Interviewer: A proline sits among glutamates on a helix of our target, a bacterial STAS/SEC14 domain-containing protein.

The target reads: MFESEYARCEYIEKDNVVFHTWKKEAHYDDYRDPVKASLELLRDHENSVFIVDARNGFEDVPEDVEWGFKWFLPELKKTGCKIWGFILPQVCQIEGEIDLWTKEIEKNFRVIRAESYEDIVKQIGVGV

The starting nanobody reads: EVQLVESGGGLVQAGGSLRLSCVASGITLDGLLMAWYRQPPGNERDWVATIVFDYISYADSVKGRFTVSRDNAKNTLYLQMNSLEPEDTATYYCWDYHNKIWGQGTLVTVSS

Numbering is sequential along each chain, with no antibody scheme. How do they meet?

Designer: All the structures and binding changes here are computed, not measured. The binder's Leu33, Val52 and Phe53 gather around that proline, Pro62. Its Tyr55 lies against target Phe69 and Lys70 and hydrogen-bonds to Glu104.

Interviewer: What does isoleucine in place of the binder's Tyr97 do?

Designer: It ranks better and becomes the working design. Both side chains at this CDR3 position rest on target Leu100, so the contacts don't explain the gain.

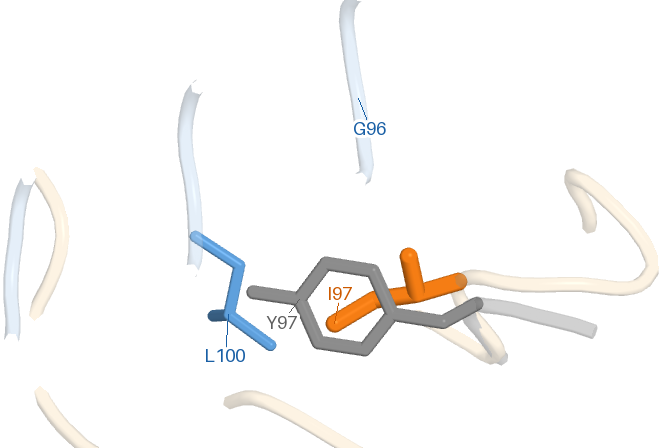
Isoleucine (orange) replaces Tyr97 (gray) beside target Gly96 and Leu100 (blue). Each close-up shows one of several predicted models, with close polar atoms joined by dashes; the discussion ignores those that don't recur across predictions.

Interviewer: And histidine in place of Gly31, tyrosine for Leu33, proline for Tyr55 and asparagine for Lys100?

Designer: That ranks far worse, with no reliable pose. Proline cannot supply Tyr55's hydrogen bond, nor asparagine Lys100's salt bridge to target Glu59, but neither can be singled out.

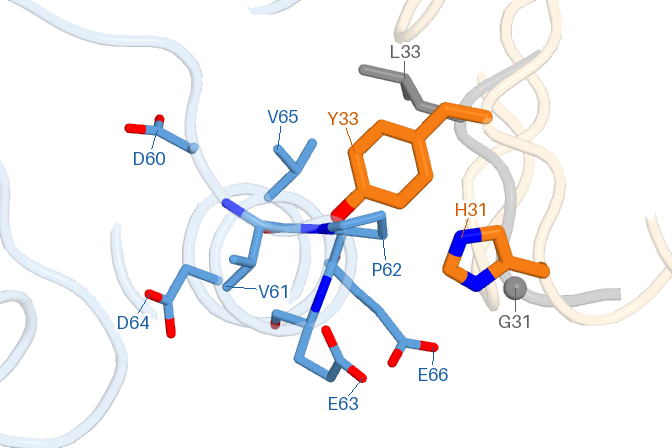
Tyrosine for Leu33 and histidine for Gly31, overlaid on the earlier pose near target Pro62 and Val65.

Interviewer: Valine in place of Phe53, with tryptophans for Tyr55 and Ser57?

Designer: Computed binding drops sharply, and the placement is uncertain. In CDR2, little Ser57 hydrogen-bonds to target Glu104 and Lys107, where two bulky rings may not fit.

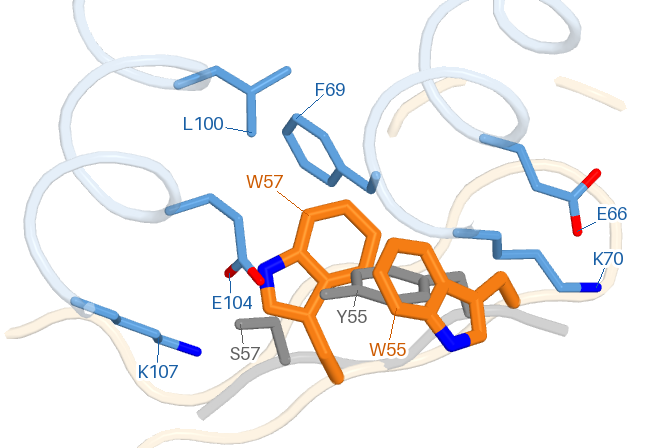
Tryptophans for Tyr55 and Ser57, with target Phe69, Glu104 and Lys107.

Interviewer: What about valine in place of Gly31, arginine for Val52 and phenylalanine for His98?

Designer: It is predicted to bind far worse, without a convincing pose. Arginine may crowd Val52's spot against target Pro62, and phenylalanine cannot make His98's hydrogen bonds to target Glu97 and the Asp60 backbone.

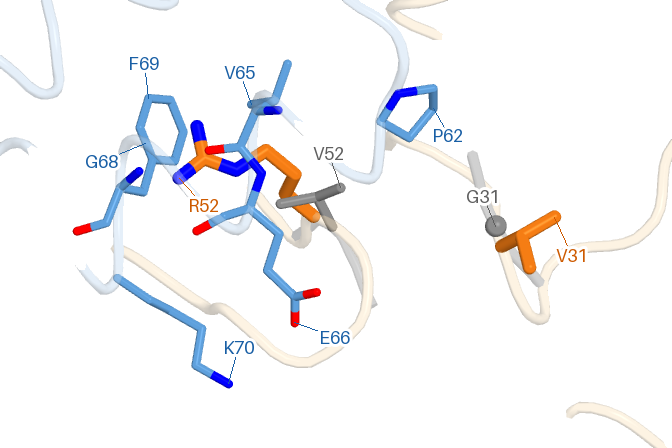
Arginine for Val52 and valine for Gly31, overlaid on the earlier pose near target Pro62 and Glu66.

Interviewer: Arginine in place of Leu33, methionine for Val52 and valine for Asp54?

Designer: The modelled interface deteriorates badly, leaving no trustworthy arrangement. Leu33 in CDR1 touches target Val65 and Leu100, a greasy patch that probably accepts charge poorly.

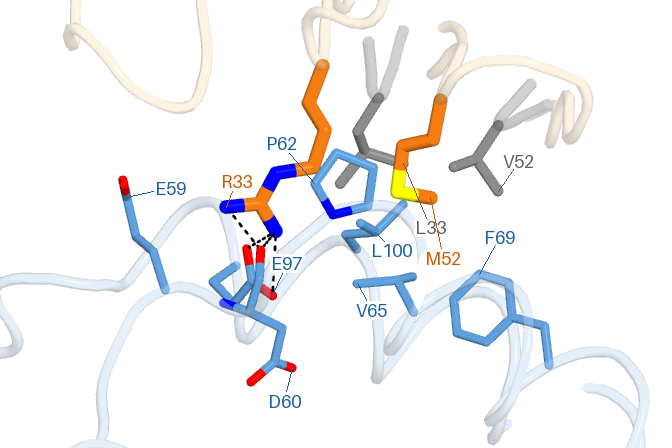
Arginine for Leu33 and methionine for Val52, with target Pro62, Val65 and Leu100.

Interviewer: Suppose arginine goes in place of Gly31, with tryptophan for Tyr55, lysine for Ser57 and leucine for Tyr58?

Designer: This candidate ranks far worse and cannot be placed confidently. One possible cause is lysine meeting the like charge of target Lys107, Ser57's former partner.

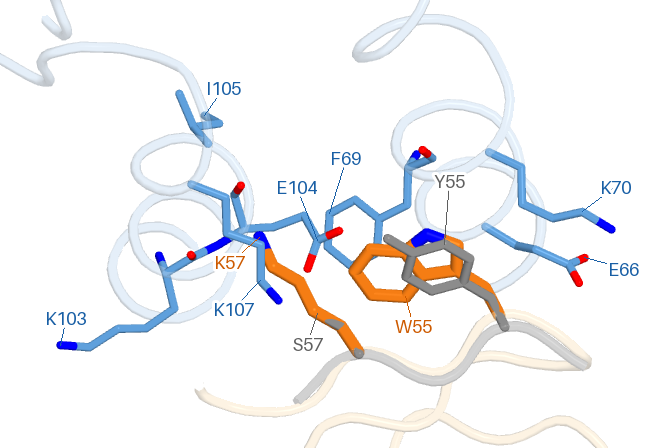
Tryptophan for Tyr55 and lysine for Ser57, overlaid on the earlier pose near target Glu104 and Lys107.

Interviewer: Glutamate in place of Leu33, valine for Tyr55 and arginine for Ile97?

Designer: Computed binding falls steeply, and no dependable pose emerges. Two hydrophobic neighbours of target Leu100 become charged and Tyr55's ring disappears; any of these could hurt.

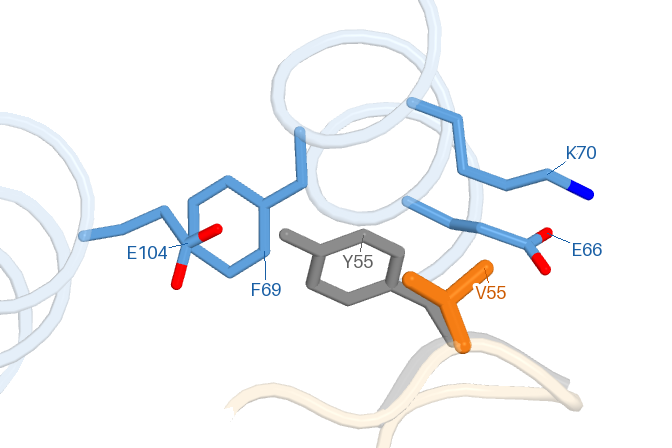
Valine for Tyr55, overlaid on the earlier pose near target Phe69, Lys70 and Glu104.

Interviewer: How does glutamate in place of Asp54 fare?

Designer: It ranks far worse, with its placement unresolved. Asp54 only grazes target Glu66. A longer acid might bring the negative charges closer, but so light a contact hardly explains the loss.

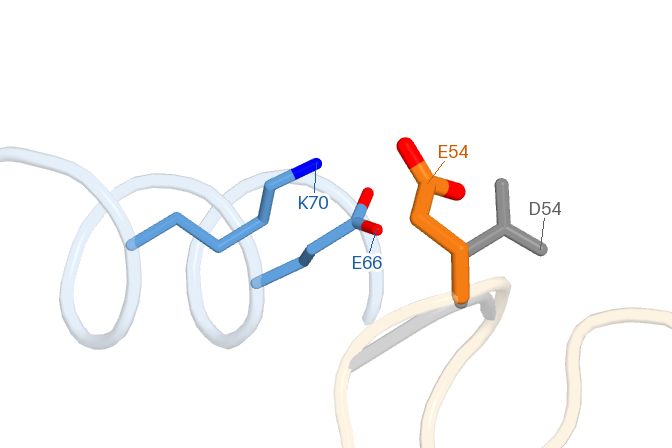
Glutamate for Asp54, overlaid on the earlier pose near target Glu66 and Lys70.

Interviewer: Isoleucine in place of Leu33, aspartate for Tyr55 and tyrosine for Ser57?

Designer: The ranking is about level, so the working design keeps just Ile97. The candidate docks differently, however. Its Ile33 meets target Ala37, Tyr57 hydrogen-bonds to target Asp33, and Asp55 sits near the like charges of target Asp29 and Asp33. That says little about what the original site tolerates.

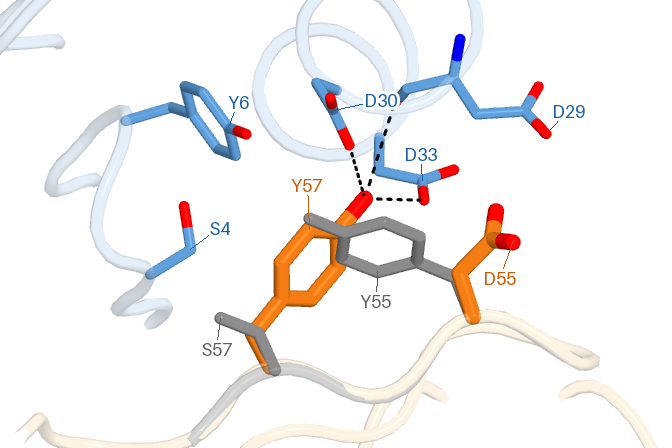
Aspartate for Tyr55 and tyrosine for Ser57 near target Tyr6, Asp29 and Asp33, with the old binder overlaid on the new pose.

Interviewer: And isoleucine in place of Leu33, asparagine for Thr50, glutamine for Asp54 and tryptophan for Ser57?

Designer: Predicted binding is far worse, with no settled pose. Disturbing Thr50's contact with target Leu100 or Ser57's hydrogen bonds could contribute.

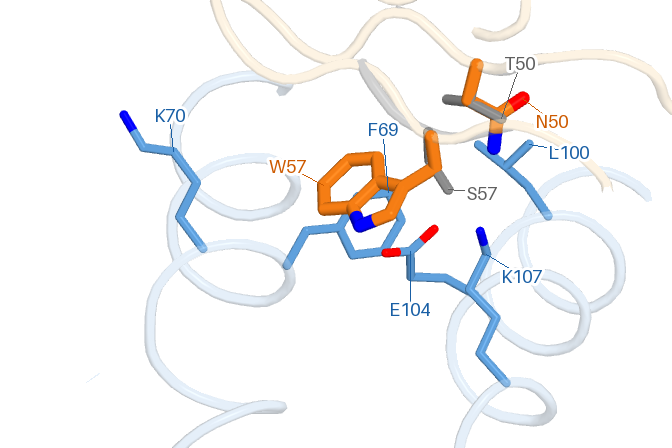
Tryptophan for Ser57 and asparagine for Thr50, overlaid on the earlier pose near target Leu100, Glu104 and Lys107.

Interviewer: Arginine in place of both Gly31 and Lys100, with tyrosine for Ile97?

Designer: The modelled interface improves, making this the working design. Where glycine only brushed target Pro62, Arg31 leans on it and forms a salt bridge with Glu63. Arg100 trades lysine's bridge to target Glu59 for bridges to Glu95 and Asp99. The restored Tyr97 touches target Asp99 and Leu100. Long positive side chains appear to suit this acidic surface, though no mutation is isolated.

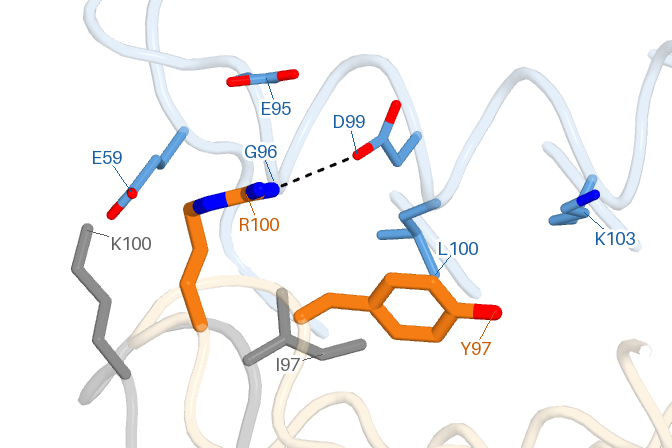
Tyrosine for Ile97 and arginine for Lys100, with target Glu95, Asp99 and Leu100.

Interviewer: Isoleucine in place of Arg31, proline for Leu33 and lysine for Arg100?

Designer: Computed binding goes down. The bridges to target Glu63 and Asp99 vanish, although lysine still pairs with Glu95. Proline keeps target Leu100 but loses Pro62 and Val65. The missing charge pairs plausibly matter.

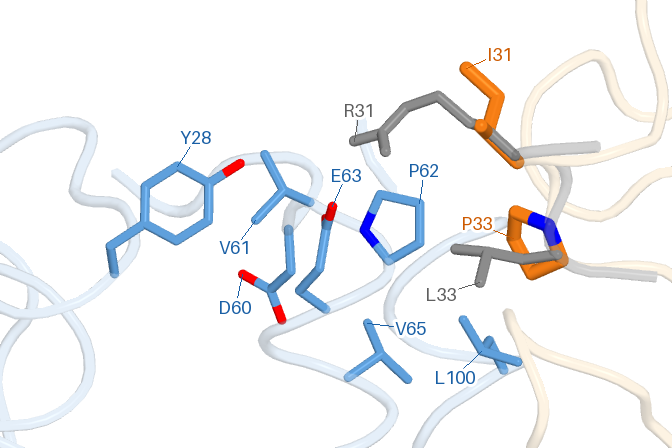
Proline for Leu33 and isoleucine for Arg31, with target Pro62, Glu63 and Leu100.

Interviewer: What of tryptophan in place of Arg31, arginine for Leu33, aspartate for Tyr97 and glutamate for His98?

Designer: It ranks far worse and lacks a credible pose. The new acids would face target Asp99, Glu59 and Glu97, suggesting repulsion, and tryptophan cannot make Arg31's salt bridge.

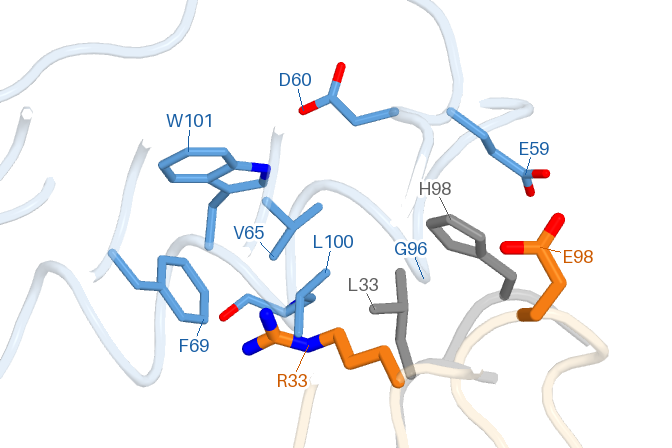
Arginine for Leu33 and glutamate for His98, overlaid on the earlier pose near target Glu59, Val65 and Leu100.

Interviewer: Threonine in place of Leu32, proline for Leu33, leucine for Phe53 and lysine for His98?

Designer: Computed binding goes up, and all four enter the working design. Lys98 exchanges histidine's hydrogen bond to target Glu97 for a salt bridge with Glu59, a possible source of the gain. Leu53 keeps phenylalanine's partners, target Pro62, Glu63 and Glu66, while Thr32 makes no lasting contact. Pro33 again touches only target Leu100; it appears in both a better and a worse candidate, so its own effect is unclear.

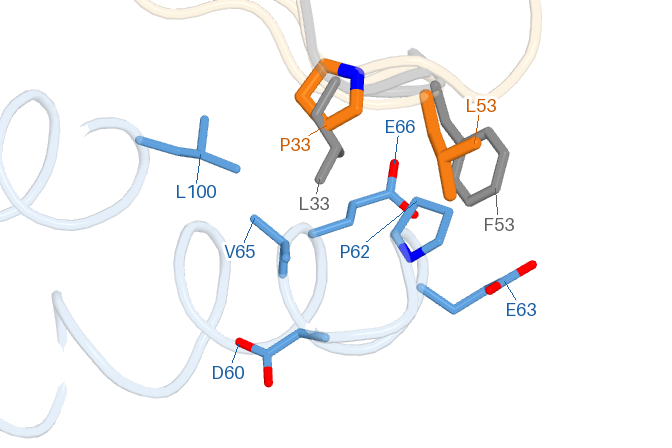
Leucine for Phe53 and proline for Leu33, with target Pro62, Glu66 and Leu100.

Interviewer: Histidine in place of Arg31, asparagine for Leu53 and leucine for Asp54?

Designer: The modelled interface deteriorates greatly. The salt bridge to target Glu63 goes, as do the backbone hydrogen bonds from binder positions 54 and 55 to target Glu66. Asn53 hydrogen-bonds to that glutamate but gives up target Pro62 and Glu63, apparently too little compensation.

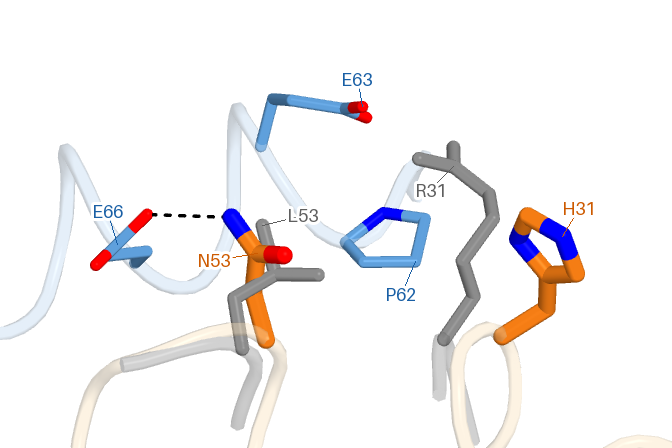
Asparagine for Leu53 and histidine for Arg31, with target Pro62, Glu63 and Glu66.

Interviewer: And aspartate in place of Leu53?

Designer: That mutation alone is predicted to bind far worse, with no reliable placement. It probably sacrifices nonpolar contact with target Pro62 while setting a negative charge beside Glu63 and Glu66.

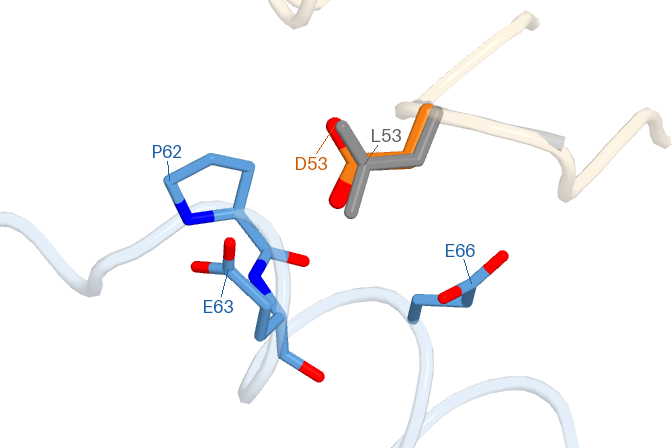
Aspartate for Leu53, overlaid on the earlier pose near target Pro62, Glu63 and Glu66.

Interviewer: Which design ranks best overall?

Designer: The working design carrying Arg31, Thr32, Pro33, Leu53, Lys98 and Arg100. It ranks far better than the start, with a confidently predicted interface.

Its sequence is: EVQLVESGGGLVQAGGSLRLSCVASGITLDRTPMAWYRQPPGNERDWVATIVLDYISYADSVKGRFTVSRDNAKNTLYLQMNSLEPEDTATYYCWDYKNRIWGQGTLVTVSS

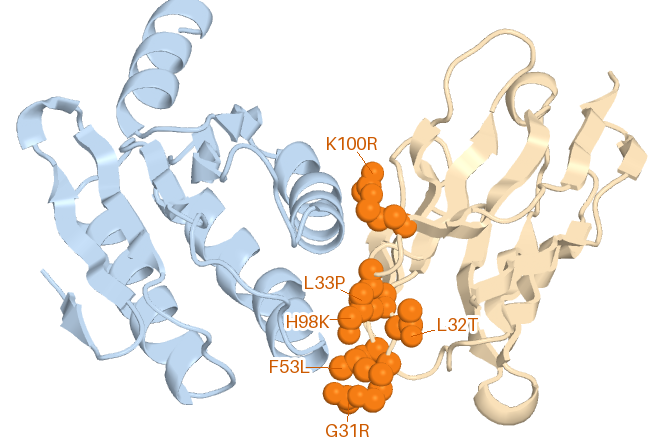
The whole final complex, with the target pale blue, the binder pale orange and side chains that differ from the start as orange spheres.

Interviewer: What does this target want from a binder?

Designer: The predictions favor a nonpolar centre bordered by positive charge. Binder positions 52 and 53 cover target Pro62 with hydrophobic side chains, while 33 and 97 offer nonpolar surfaces to target Leu100. Around them, Arg31 pairs with target Glu63, Lys98 with target Glu59, and Arg100 with target Glu95 and Asp99.

They also favor keeping the binder's aromatic Tyr55 and small, polar Ser57, which hydrogen-bond to target Glu104, with framework Trp47 resting against target Lys103 and Lys107. They argue most directly against aspartate at binder position 53 and glutamate at 54. Charge at 33, bulk at 57 and acids at 97 and 98 look unfavorable at this site too, though that evidence comes only from combined mutations.